Mutating a nanobody against a Rhodococcus three-helix bundle protein

The target is a three-helix bundle dimerization domain-containing protein from Rhodococcus.

Target sequence: MTDNVPITARVPRRPPGEDEMLQIELVVARLVACFPAVASTDIDIAVRTAEKRFADAKIRAFVPLLIERAARRDLGDGFHAPRTERA

Starting nanobody, numbered sequentially along the chain: QVQLVESGGGLVQAGGSLRLSCAASGRTSGIVVMGWFRQAPGKERDIVAAIGLYTHMTYYADSVKGRFTISRDNAKNTVYLQMNSLKPEDTAVYYCNAITYDGGEGVLYDSWGQGTQVTVSS

All structures and binding effects here are computed estimates that have yet to be tested by experiment.

The first mutant combines T55F, T58L and Y109H, and its interaction with the target is predicted to be strongly disfavoured. In the starting binder, Thr55 of CDR2 hydrogen bonds to target Glu25 and Arg48, while Thr58 and Tyr109 lie at the fringe. The mutant has no reliable binding pose. Replacing a small hydroxyl-bearing side chain with a bulky ring may disrupt that polar site, though the other mutations could contribute. The starting design remains the running best.

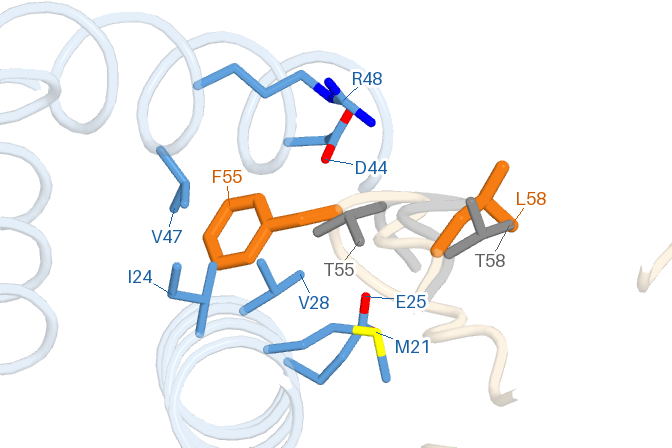
T55F and T58L laid onto the earlier pose near target Met21, Glu25 and Arg48, with old side chains gray, new ones orange and target residues blue. Dashes in these pictures mark polar contacts in a single prediction; the description keeps to bonds found in a majority of the models.

According to the prediction, I99L with Y101W makes the binder worse at holding the target. In CDR3, Ile99 packs against target Ile7, Arg14 and Leu22, whereas Leu99 keeps only Leu22. Trp101 meets the same target residues as Tyr101, namely Leu26, Ala29 and Arg30, so the larger ring finds no new partner. Neither mutation is kept.

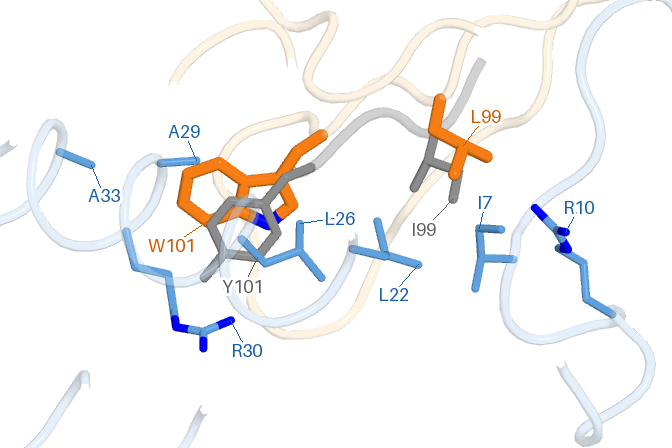
Y101W and I99L with target Leu22, Leu26, Ala29 and Arg30.

If the binder undergoes G52N, Y109L and D110G, its complex is expected to form far less readily. No dependable pose emerges. Glycine cannot make the salt bridge that binder Asp110 forms with target Arg14, and Asn52 adds bulk close to target Met21 and Glu25. Either could matter, as could losing the binder's Tyr109, and all three mutations are dropped.

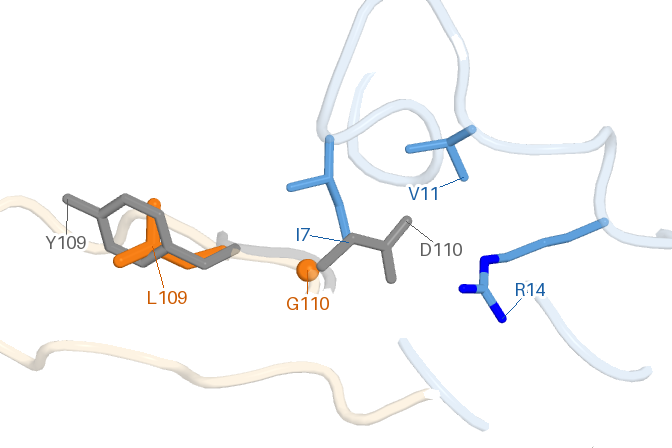
D110G and Y109L laid onto the earlier pose beside target Ile7, Val11 and Arg14.

For I99V with L108I, the predicted outcome is a gain of affinity. Binder Val99 retains target Leu22 and Ile108 retains target Leu26, but both give up target Ile7. Val99 and the framework's Phe37 also lose touch with target Arg14. Fewer contacts do not explain a gain, although these beta-branched side chains may suit the local CDR3 backbone. This mutant becomes the running best.

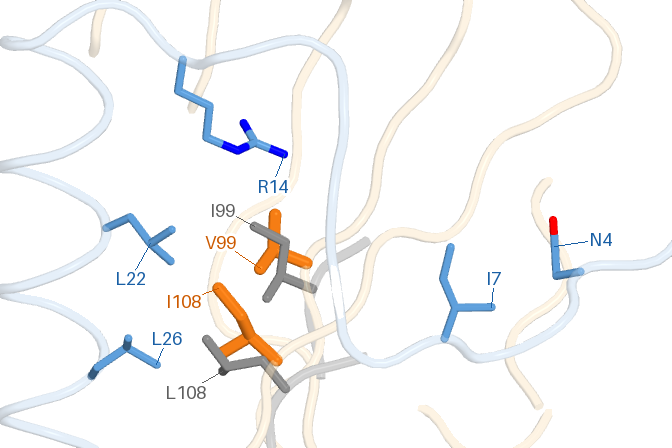
L108I and I99V with target Ile7, Arg14, Leu22 and Leu26.

The binder with N97Y, I108L and S111Y is predicted to be a much weaker hit than the running best. Its Tyr97 still hydrogen bonds to target Arg14, Leu108 regains target Ile7 with a backbone hydrogen bond, and Tyr111 only grazes target Asn4. However, binder Asp110 loses its salt bridge to Arg14 and Val99 leaves target Leu22. The added rings may unsettle CDR3, and the mutant is set aside.

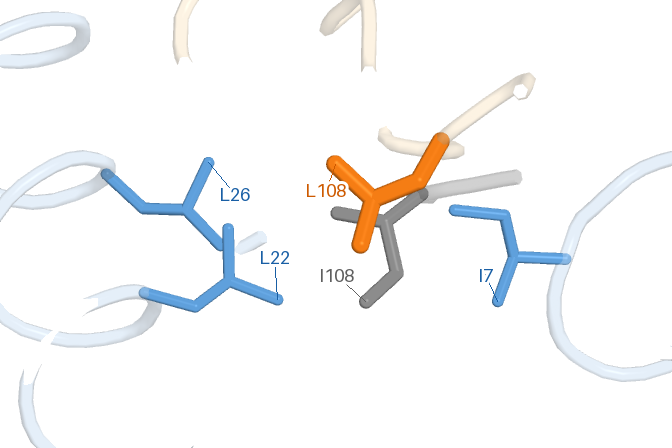
I108L with target Ile7, Leu22 and Leu26.

Predicted affinity after L53A and G103P is essentially unchanged. Binder Leu53 only brushes target Glu25, while Ala53 makes a backbone hydrogen bond to it, which needs no large side chain. Neither glycine nor proline at binder position 103 holds a steady contact here. The running best stands.

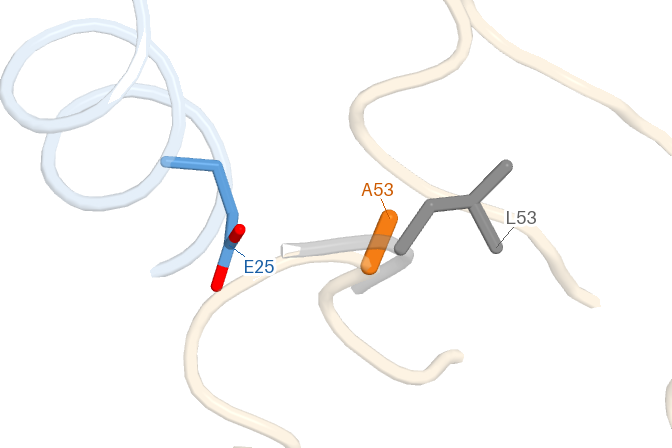
L53A beside target Glu25.

With L53A, M57R and V99I, the modelled interaction is largely unaffected. Binder Ala53 again bonds to target Glu25, and Ile99 restores packing on target Arg14. Arg57 keeps Met57's contact with target Met21 but loses Ile24. It forms a salt bridge with target Glu51 while approaching the positive Arg48, so attraction and repulsion may cancel. None of these is carried forward.

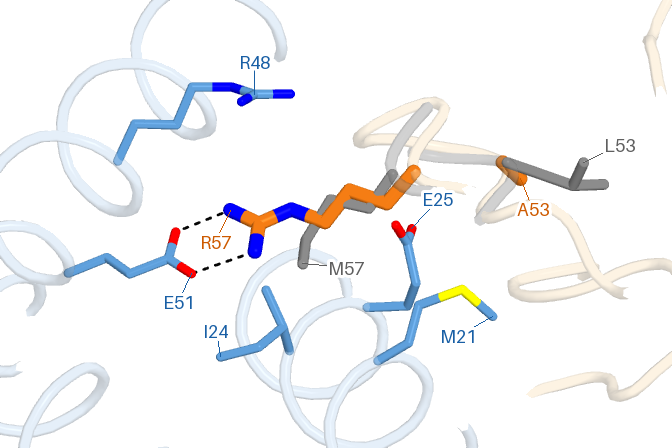
M57R and L53A with target Met21, Glu25, Arg48 and Glu51.

The prediction has T55N with Y109I making the binder far worse at holding the target, with no credible pose. Asparagine is polar, but may lack the shape to reproduce Thr55's bonds to target Glu25 and Arg48. Binder Tyr109 has no steady target contact, yet it could support CDR3, and every mutant replacing it has also lost its pose. The two effects cannot be separated, and both original residues stay.

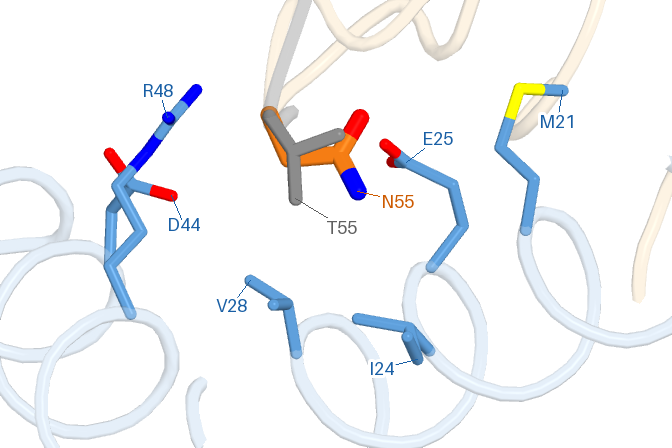
T55N laid onto the earlier pose near target Glu25 and Arg48.

With V33I, Y54F and D110A, the complex is expected to form less readily. Binder Ile33 and Phe54 keep their predecessors' contacts along the target helix. Ala110 exchanges the salt bridge with target Arg14 for a backbone bond to target Val5 and packing on Ile7. The missing charge pair is the likeliest cause, and the mutant is discarded.

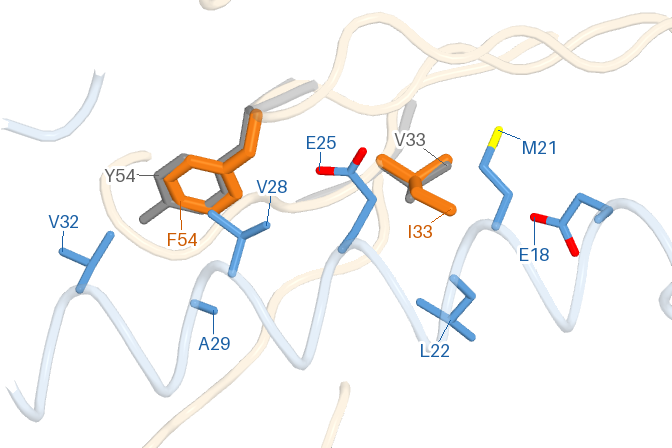
Y54F and V33I with target Met21, Leu22, Glu25, Val28 and Ala29.

The forecast for A50L with S111G is a large loss of affinity, and no convincing pose is found. Binder Ala50 sits at the base of CDR2 near target Glu18 and Met21, where leucine may not fit. Ser111 makes no steady target contact, though glycine there could loosen the end of CDR3. Both mutations are dropped.

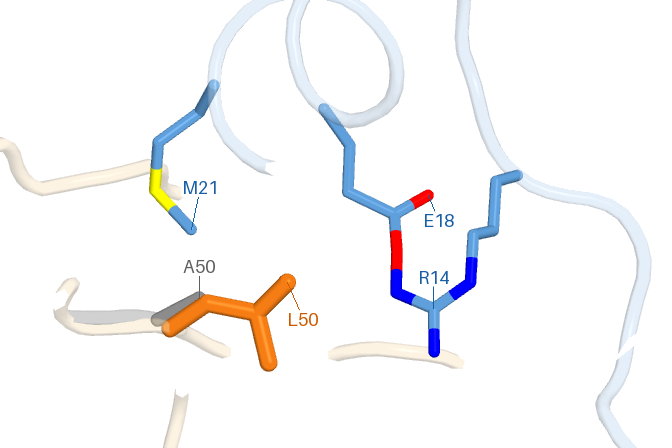
A50L with target Arg14, Glu18 and Met21.

Carrying I51V, Y59L and Y101T, the binder is computed to be a much weaker hit than the running best. Its pose is unresolved. Binder Ile51 has only a glancing contact, but Tyr59 covers target Pro15, Gly17 and Glu18, and Tyr101 covers target Leu26, Ala29 and Arg30. Smaller side chains probably cannot replace these broad rings, and the running best stays.

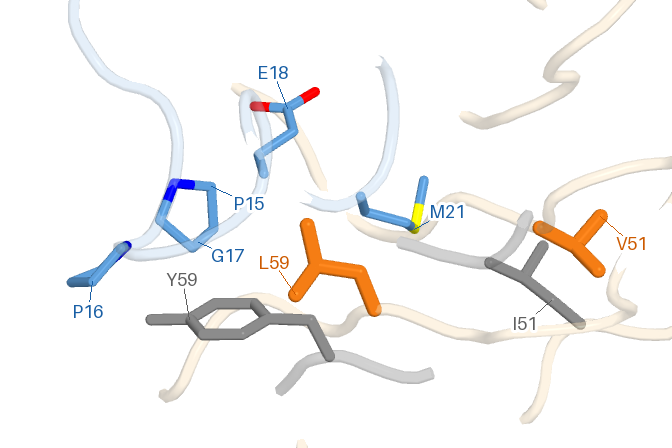
Y59L and I51V with target Pro15, Gly17, Glu18 and Met21.

After Y54H and Y59K, predicted affinity is reduced. Binder His54 adds a hydrogen bond to target Glu25 but loses Ala29, and Lys59 trades the tyrosine's packing for a salt bridge with target Asp19. The pose shifts, pulling binder Ile47 off target Pro15 and Glu18 and breaking Asn97's bond to target Arg14. The new polar contacts apparently fail to compensate, so neither mutation is kept.

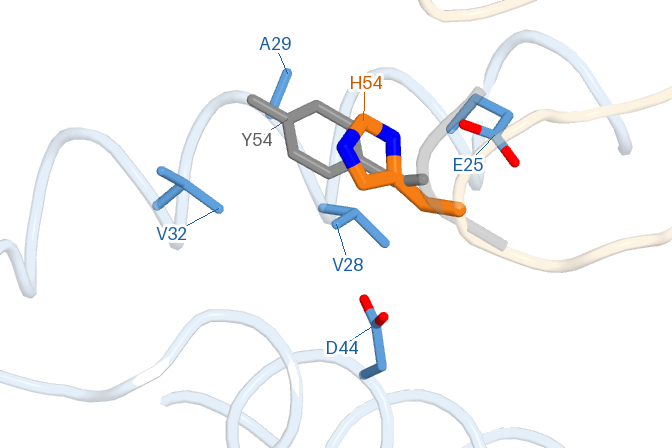
Y54H with target Glu25, Val28 and Ala29.

Under V33M, M57S and G103P, interaction with the target is predicted to be favoured. In CDR1, the longer, flexible Met33 keeps target Met21 and Leu22 and reaches Glu18 in place of Glu25. Binder Ser57 retains Met21 but releases Ile24, and Pro103 now rests on target Ala29, Arg30 and Ala33. Binder Leu53 and Tyr101 gain hydrogen bonds to target Glu25 and Arg30 respectively, and Tyr59 reaches Met21. Since Pro103 made no steady contact alongside L53A, its role seems to depend on the other mutations. All three enter the new running best.

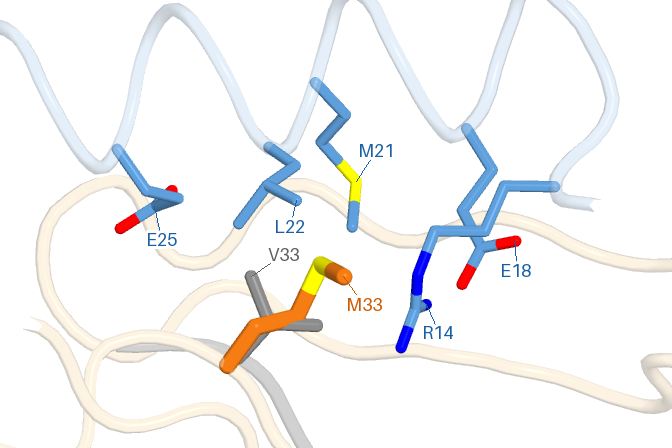
V33M with target Glu18, Met21, Leu22 and Glu25.

By the prediction, Y54S, Y59L and I108L leave the binder much worse at holding the target. Binder Ser54 and Pro103 both lose target Ala29, and Leu59 loses target Pro15 and Met21. Leu108 again bonds to the backbone of target Ile7, but this evidently does not offset the packing lost with the two rings. The mutant is not adopted.

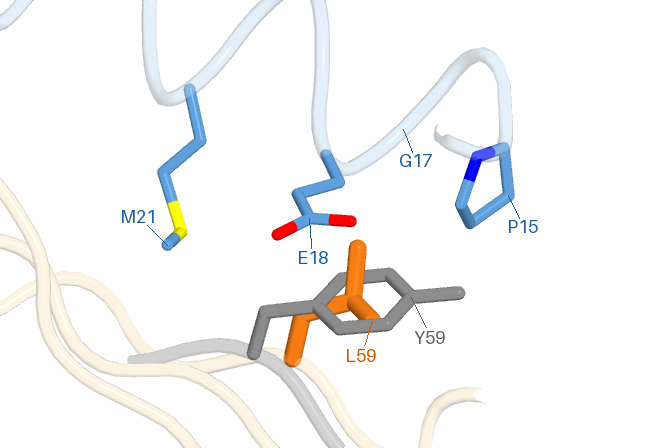
Y59L with target Pro15, Gly17, Glu18 and Met21.

If the binder takes on G52K, T55H and V99D, the complex is expected to form far less readily. No trustworthy pose remains. Binder Lys52 and His55 probably crowd the site around target Glu25, while Asp99 puts a charge where valine met the hydrophobic target Leu22. The running best is retained.

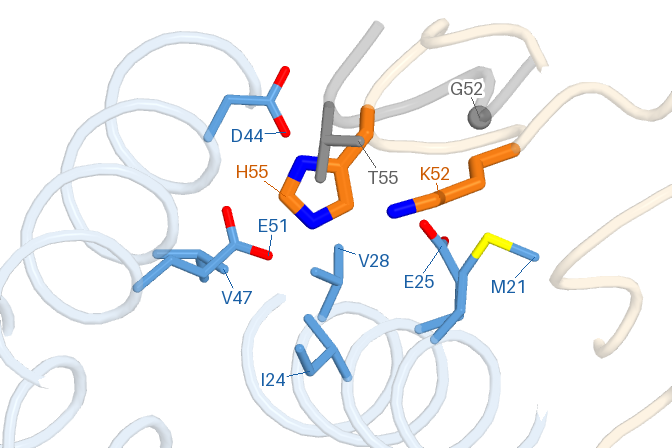
T55H and G52K with target Met21, Ile24, Glu25 and Val28.

For G52S with Y54R, the computed result is a large loss of affinity. Binder Ser52 hydrogen bonds to target Glu25 and Arg54 forms a salt bridge with target Asp44. Yet binder residues 53, 54 and 55 all lose their hydrogen bonds to Glu25. A side chain at 52 may displace the loop, or the arginine may pull it away. Neither mutation is kept.

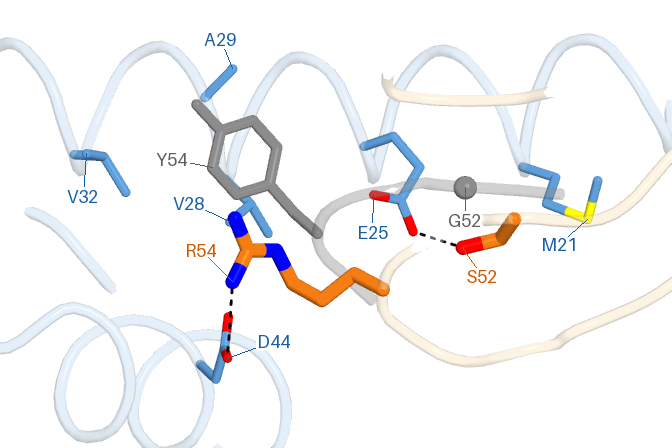
Y54R and G52S with target Glu25, Val28 and Asp44.

The best design overall carries V33M, M57S, I99V, G103P and L108I. It is predicted to bind far better than the starting nanobody, with moderate confidence in the modelled interface.

Final sequence: QVQLVESGGGLVQAGGSLRLSCAASGRTSGIVMMGWFRQAPGKERDIVAAIGLYTHSTYYADSVKGRFTISRDNAKNTVYLQMNSLKPEDTAVYYCNAVTYDPGEGVIYDSWGQGTQVTVSS

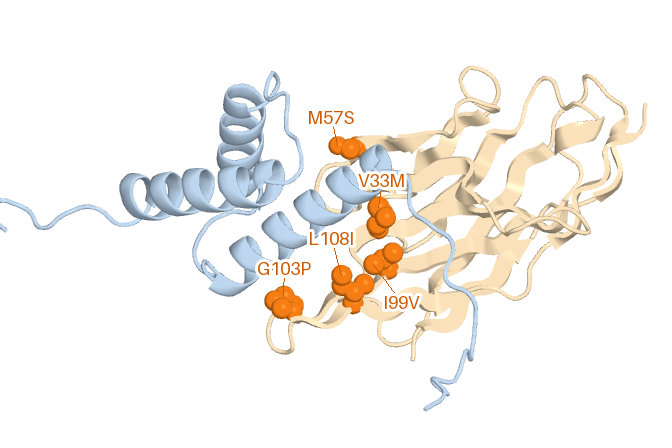
The final complex, with the target pale blue, the binder pale orange and side chains that differ from the start as orange spheres.

For this target, the predictions favour a CDR2 that holds target Glu25 through the backbone of binder residues 53 to 55, with threonine at 55 and minimal side chains at 50 and 52. They favour keeping binder Asn97 and Asp110 on target Arg14, and tyrosines at 54, 59 and 101 for broad packing. Binder Met33, Val99 and Ile108 supply hydrophobic cover for target Met21, Leu22 and Leu26, while Pro103 extends it to Ala33. Framework Phe37, Arg45, Ile47 and Trp112 meet the target loop at Pro12 and Pro15. Positions 53 and 57 appear more tolerant.

The predictions argue against crowding CDR2, shrinking the tyrosines, replacing Tyr109, or buying a new polar contact at the cost of those on target Glu25 and Arg14. Because the mutations came in groups, these preferences at single positions remain inferences.